Interviewer: The binder covers a stretch of strands, with neighbouring loops and a little helix, on a VOC domain-containing protein from Actinomycetota.

The target sequence is MILPVRDPAASAAFYQRLGFRLGRSAAGLATVSLNWFWLEFVVGEPIPSTAALAIRAGDLKSLVDEFLDAGMDAHLVGELGPTGPGRIGIRLVDPDGYQLELFNS

The starting minibinder is DLIIYITATLAGLRLFGLSDAQRARLARMSDDEAARRLQRLLRERYHSDNIRVVWRRDPRTGDVTVFIEIDLNAPNN

A model of the two together, with the target as the first chain:
Amino acid sequence: MILPVRDPAASAAFYQRLGFRLGRSAAGLATVSLNWFWLEFVVGEPIPSTAALAIRAGDLKSLVDEFLDAGMDAHLVGELGPTGPGRIGIRLVDPDGYQLELFNS
Amino acid sequence: DLIIYITATLAGLRLFGLSDAQRARLARMSDDEAARRLQRLLRERYHSDNIRVVWRRDPRTGDVTVFIEIDLNAPNN
């Protein structure tokens, strides 16, 4: 998945806080991975309204607490709570406006 | 228990490296054929059979929504 972003290094750092591992990092390019799935950040005009990701994650409360402790509350959209039948989640926005949800079931 | 869901518009398929012509071609297919073709492309890109694609067209607006399920719990081939 290839995301046009303003600052690939800043995007990679954001997704590392979500549990992604840093891959390649170079001028105008960075990658992060979660197992065999990867995101590629390239310098370009963001298109955040065209896609959204939802990721099943284990410990949402600890992740939210880490975001609050880091002063990253501007990236949290609403509160940790129900997002569907038997599903608890938190919505996030990345540095370029790409939308995510972290959830468990 | 690692699962990723991706929801994308037809335009959002650019984030998977599809050209304007490729997206237009998919939009002319039936929903099931478009889903199968996109699913094959993504499985080839990631070298994994653990990708499922659903292609939906809103009958009121004609807008396309693509749902992609990626199951990271199964080993990659």

How do they meet?

Designer: The binder's first strand pairs with the target's backbone from Thr50 to Arg56. Its first helix lies against target Met1 and Ile47, while its third helix and later strands meet the target's aromatic patch, Trp36, Phe37 and Trp38. All structures and outcomes here are computed predictions, plausible but unconfirmed by measurement.

Interviewer: What do the binder edits Ile4→Leu and Gly12→Ala do?

Designer: This candidate is predicted to bind much worse than the start, our initial reference. Leu4, in the first strand, keeps target Phe37 and Ile55 and adds Leu53, while Ala12, in the first helix, settles against target Thr50 and Ala51. These added contacts don't explain the loss.

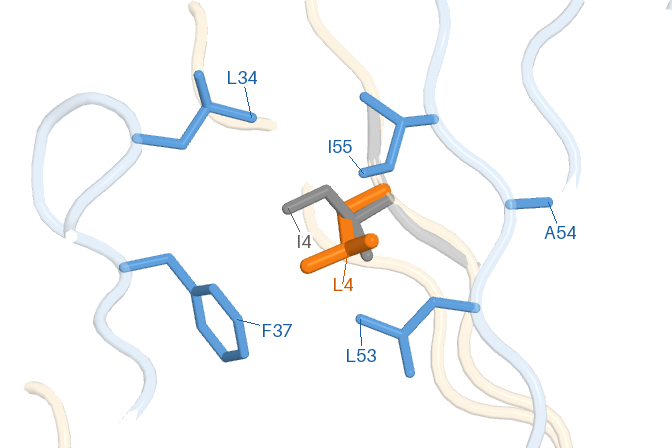
Ile4→Leu near target Phe37, Leu53 and Ile55, with the old side chain gray, the new one orange and target residues blue. Throughout, dashed lines are the polar contacts of just the one model drawn; a bond that most other predictions lack is treated as absent in the text.

Interviewer: And Ile6→Pro with Phe16→Tyr?

Designer: The predicted effect is strongly negative. Binder Ile6 and Phe16 both touch target Met1 in the reference, but this candidate cannot be placed reliably. Proline lacks a backbone amide hydrogen and may disrupt the first strand.

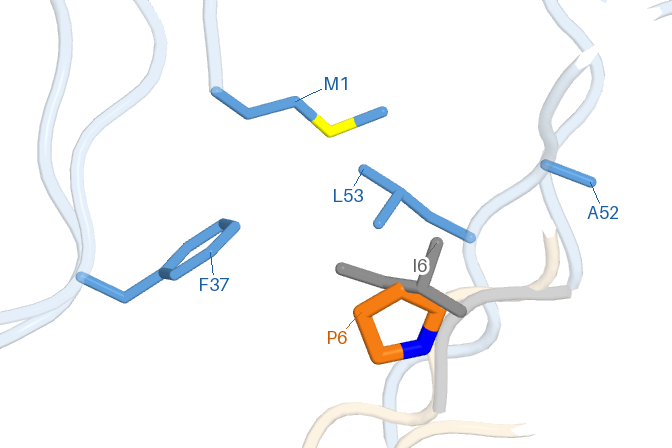
Ile6→Pro with target Met1, Phe37, Ala52 and Leu53.

Interviewer: What about Arg14→Pro and Ser48→Met?

Designer: They are expected to hurt badly. Met48 keeps its loop's contact with target Trp36, but Pro14 loses a faint touch on target Ile47, and binder Thr9 loses a hydrogen bond to target Thr50. Proline may distort the first helix.

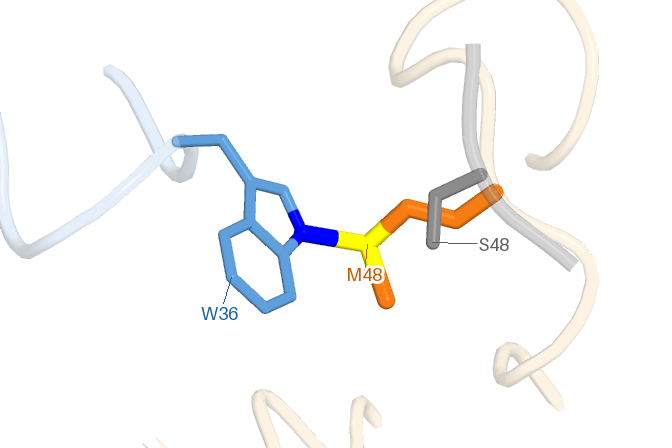
Ser48→Met beside target Trp36.

Interviewer: How does Leu15→Ser with Phe16→Asn fare?

Designer: It is predicted to bind much worse. In the reference, both first-helix residues cover target Met1, and Leu15 also reaches target Ile47. With small polar replacements, no dependable binding arrangement emerges, suggesting that this patch needs hydrophobic cover.

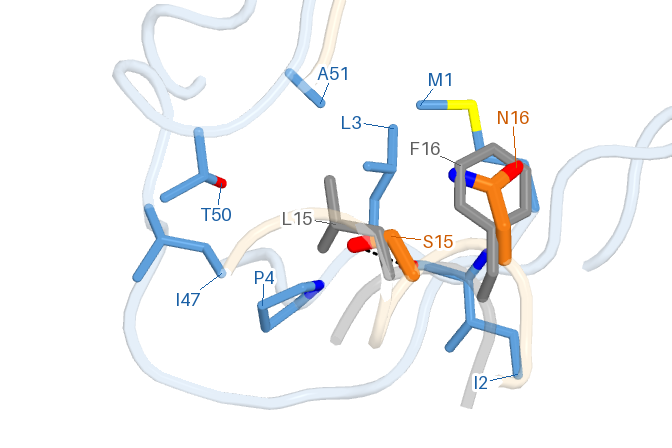
Leu15→Ser and Phe16→Asn near target Met1, Ile2 and Ile47.

Interviewer: And Ala11→Glu with Arg45→Tyr?

Designer: The predicted effect is positive, and this becomes the reference. Glu11, in the first helix, rests on target Thr50, which alanine only grazes. Tyr45, in the third helix, turns a marginal contact with target Trp38 into packing and a hydrogen bond. Either edit could supply the gain.

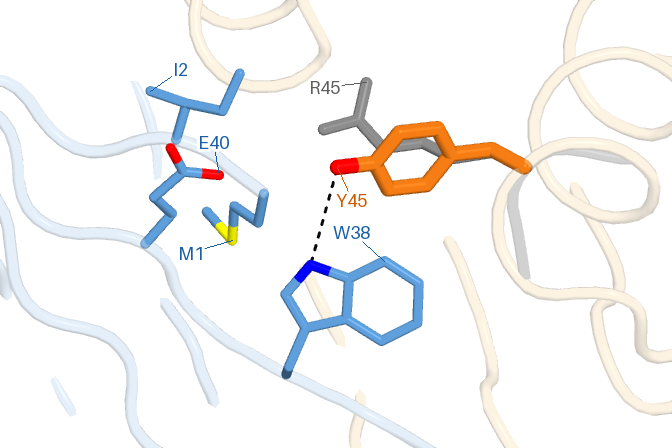
Arg45→Tyr near target Met1, Ile2 and Trp38.

Interviewer: What happens with Leu2→Arg, Phe16→Tyr, Tyr46→Val and Ile51→Glu?

Designer: Together they are expected to hurt greatly. Arg2 gains a hydrogen bond to target Asn35, and Tyr16 still covers target Met1. But Val46, in the third helix, and Glu51, in the second strand, let go of the aromatic patch, as does binder Tyr45. Uncovering those rings probably outweighs the new bond.

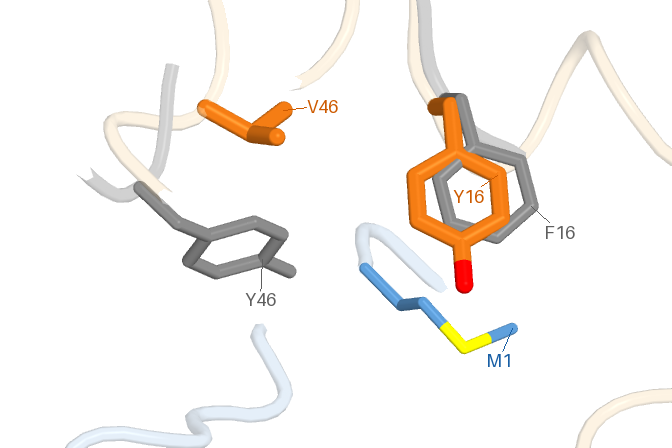
Tyr46→Val and Phe16→Tyr near target Met1, with the old binder laid onto the new pose.

Interviewer: And Ile3→Tyr, Tyr45→Arg, Trp55→Tyr and Asn76→Ser?

Designer: Predicted binding is about the same, so the reference stays. Tyr3 adds packing against target Arg56, while Arg45 gives up the hold on target Trp38, so the two may offset each other. Tyr55 stays off the interface, and Ser76 still touches target Trp36.

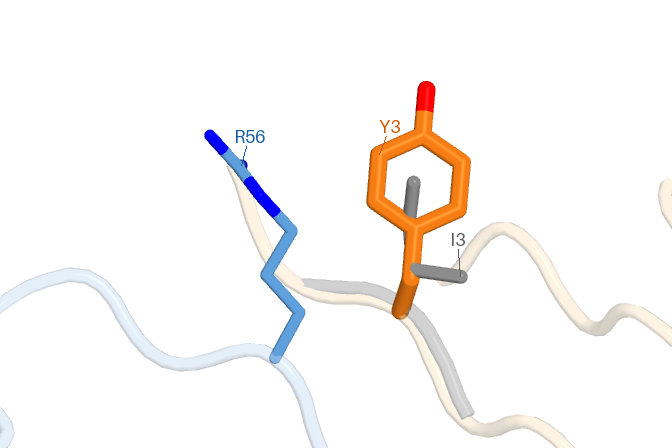
Ile3→Tyr beside target Arg56.

Interviewer: What of Tyr5→Phe, Thr7→Pro, Tyr46→Phe and Ile51→Ser?

Designer: This candidate is predicted to bind far worse. Lacking the hydroxyl, Phe46 loses the hydrogen bonds to the backbone of target Met1 and Trp38. Phe5 leaves target Phe103 and Ser51 leaves target Trp36, although Pro7 keeps a backbone bond to target Ala52. No single edit can be blamed.

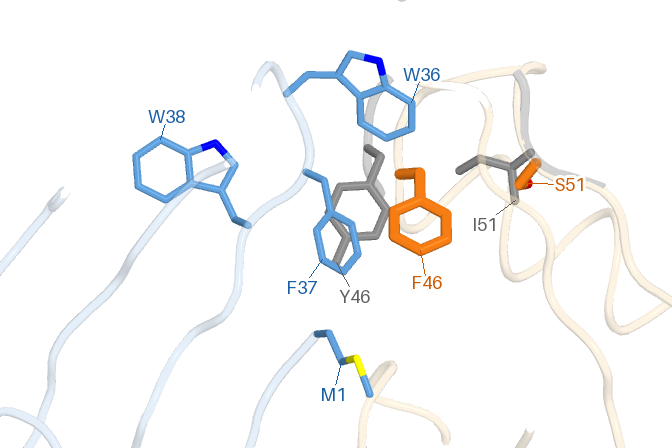
Tyr46→Phe and Ile51→Ser with target Met1, Trp36, Phe37 and Trp38.

Interviewer: How about Gly12→His and Leu15→Phe?

Designer: The predicted effect is sharply negative. His12 hydrogen-bonds to target Ser49, and Phe15 spreads over the target's first residues, but binder Thr9 loses its hydrogen bonds to target Thr50. Extra bulk on the helix may pry the neighbouring strand end away.

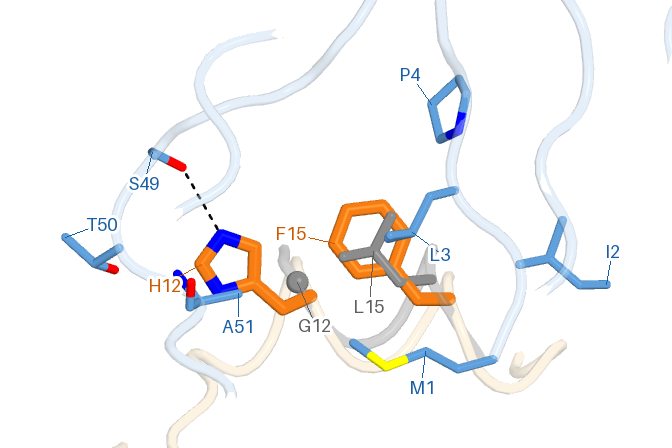
Leu15→Phe and Gly12→His near target Met1, Pro4, Ser49 and Ala51.

Interviewer: And Ile3→Ala with Tyr5→Arg?

Designer: The predicted effect is roughly neutral, and neither is kept. Both strand positions retain their backbone bonds, which may matter more here than the side chains. Arg5 still lies against target Phe103, though close to the like charge of target Arg87.

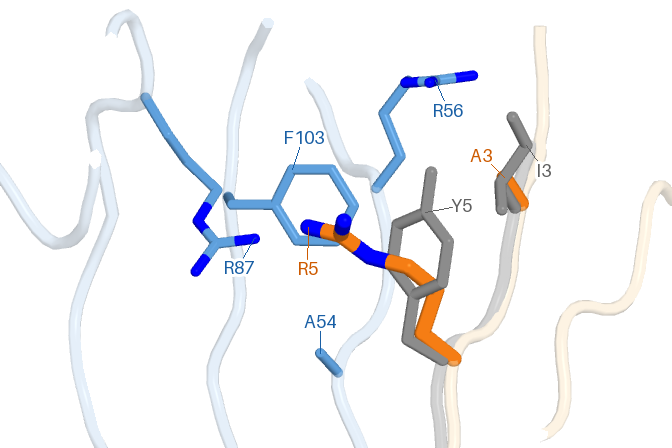
Tyr5→Arg and Ile3→Ala with target Ala54, Arg56, Arg87 and Phe103.

Interviewer: What do Ala8→Ile, Arg14→Gln, Asp20→Glu and Leu72→Ala do?

Designer: They are expected to help, and all enter the reference. Ile8 offers target Ala51 a larger, strand-favoring side chain, Gln14 stays on target Ile47, and Glu20 is off the interface. In its loop, Ala72 sheds leucine's packing but keeps the backbone bond to target Asn35. Binder Leu15 also gains target Leu3 and Pro4, so the source of the benefit is unclear.

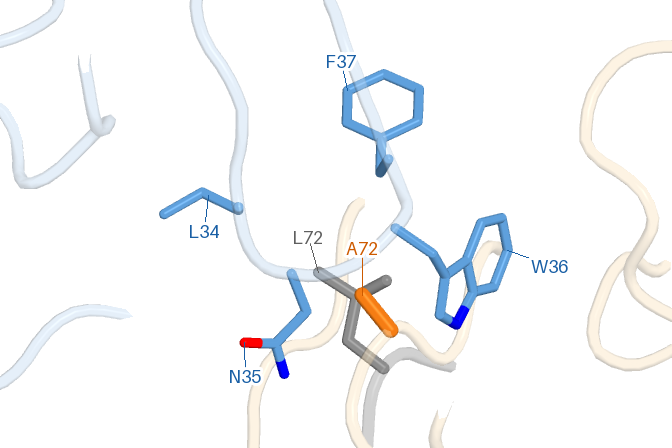
Leu72→Ala near target Leu34, Asn35, Trp36 and Phe37.

Interviewer: And Tyr5→Asp, Ile6→Asn, Gln14→His and Tyr46→Phe?

Designer: That combination is predicted to bind much worse. Asp5 forms a salt bridge with target Arg87, but Asn6 loses the hydrophobic packing on target Met1 and Phe37, and His14 only brushes target Ile47. Phe46 stays on the aromatic patch without tyrosine's hydrogen bonds. The charge pair apparently cannot compensate.

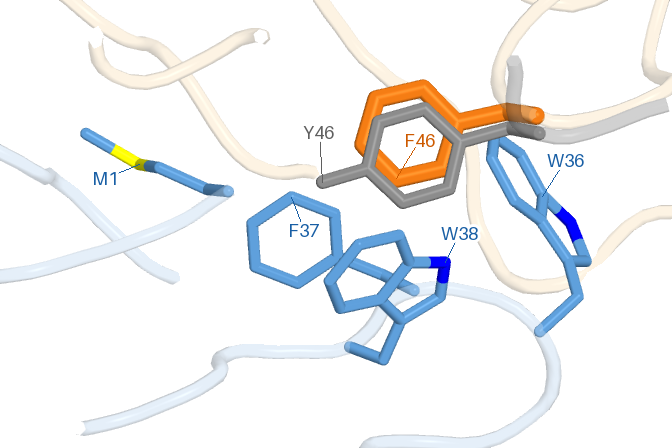
Tyr46→Phe with target Met1, Trp36, Phe37 and Trp38.

Interviewer: What about Thr9→Ile and Glu11→Leu?

Designer: They are expected to hurt severely. Both positions lose target Thr50, the binder shifts, and even the backbone bond to target Arg56 at the strand's other end disappears. These polar residues may help keep the strand aligned.

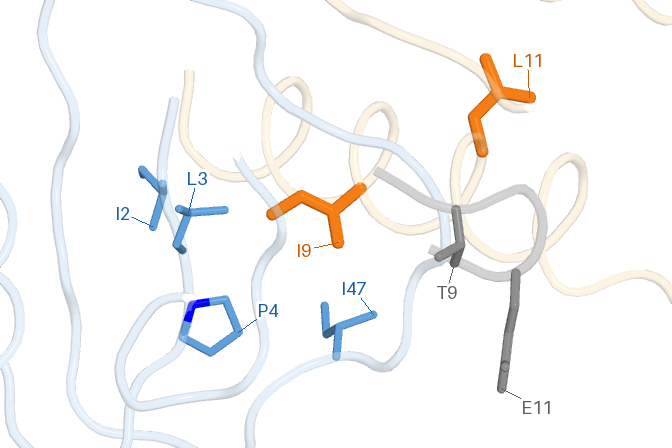
Thr9→Ile and Glu11→Leu with target Ile2, Leu3, Pro4 and Ile47, the old binder laid onto the new pose.

Interviewer: And Thr9→Asn with Ser19→Thr?

Designer: Predicted binding hardly changes, and the reference stands. Asn9 loses threonine's side-chain hydrogen bond to target Thr50 but keeps the backbone pairing and packing, so that side-chain bond seems dispensable. Thr19 sits in a loop off the interface.

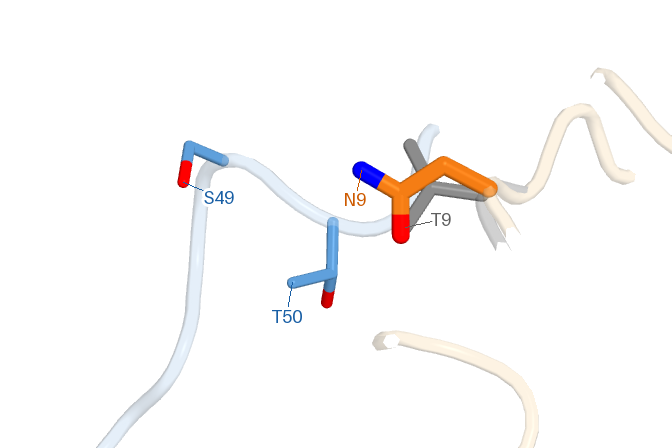
Thr9→Asn beside target Ser49 and Thr50.

Interviewer: How do Tyr5→Ile, Ile6→Val, Leu15→Tyr and Phe16→Leu fare?

Designer: Their predicted effect is negative. Ile5, Val6 and Leu16 preserve most contacts, but Tyr15 loses target Met1 and Ile47, and binder Tyr46 loses its bond to target Trp38. Tyrosine may fit that hydrophobic site less well than leucine.

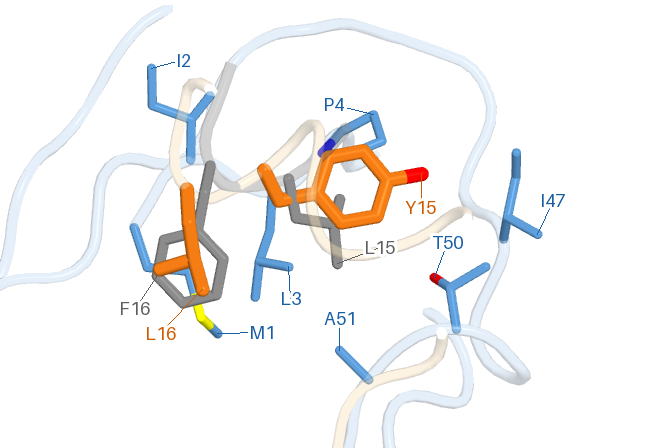
Leu15→Tyr and Phe16→Leu near target Met1, Ile2, Pro4 and Ile47.

Interviewer: And Ile3→Thr with Gly17→Ser?

Designer: This candidate is predicted to bind better and becomes the reference. Thr3, polar and well suited to strands, keeps the backbone bond to target Arg56, while Ser17, in a loop, just reaches target Ile2. Binder Tyr45 gains packing and a hydrogen bond with target Met1, so the benefit may be indirect.

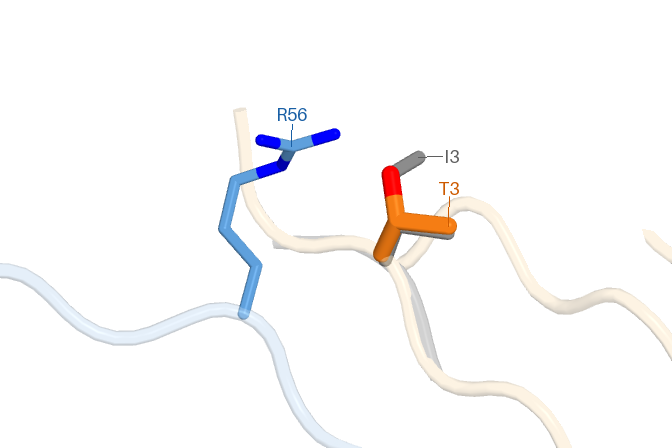
Ile3→Thr beside target Arg56.

Interviewer: What about Thr3→Ala, Gln14→Ile, Ile70→Trp and Ala72→Val?

Designer: They are expected to hurt greatly. Ala3 keeps its backbone bond, but Ile14 loosens from target Ile47. Val72 reaches target Trp36, while binder Tyr46 and the third strand's Trp70 both lose it. The bulky tryptophan may disturb packing around the aromatic patch.

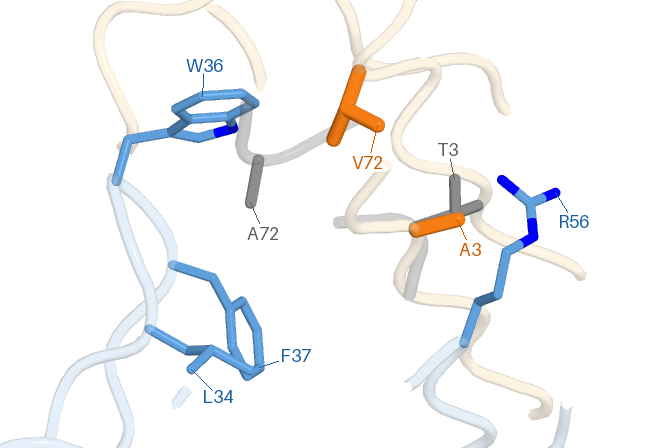
Thr3→Ala and Ala72→Val with target Leu34, Trp36, Phe37 and Arg56.

Interviewer: Which design is best overall?

Designer: The one carrying Ile3→Thr, Ala8→Ile, Ala11→Glu, Arg14→Gln, Gly17→Ser, Asp20→Glu, Arg45→Tyr and Leu72→Ala. It is predicted to bind far better than the start, with a confidently modelled interface.

Its sequence is DLTIYITITLEGLQLFSLSEAQRARLARMSDDEAARRLQRLLREYYHSDNIRVVWRRDPRTGDVTVFIEIDANAPNN

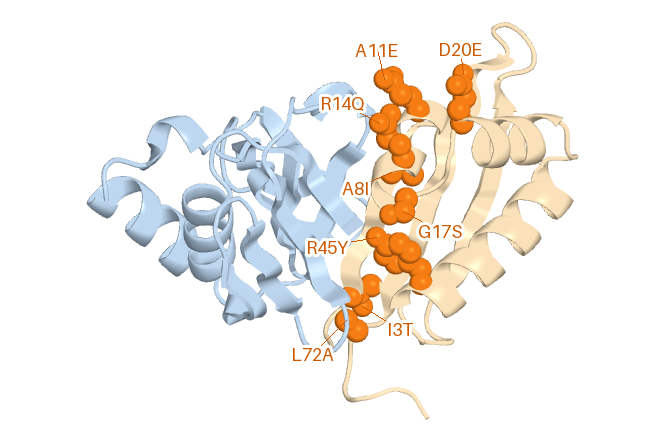
The whole final complex, with the target pale blue, the binder pale orange and side chains that differ from the start as orange spheres.

Interviewer: So what does this target want from a binder?

Designer: The predictions favor a strand whose positions 3, 5, 7 and 9 pair with the target's backbone, with some side-chain freedom at 3 and 5 and a small polar residue at 9. They favor hydrophobic binder residues Ile4, Ile6, Leu15 and Phe16 around target Met1, Phe37 and Ile47. At the aromatic patch, they favor binder Tyr46, offering both ring and hydroxyl, supported by Ile51, Ile70 and perhaps Tyr45.

Because the edits come in groups, the warnings are inferences: avoid proline in the first strand or helix, enlarging binder Gly12, aromatics at position 15, and polar replacements for the hydrophobic anchors. Added contacts do not promise better predicted binding, especially when strand pairing or cover of the aromatic patch is lost.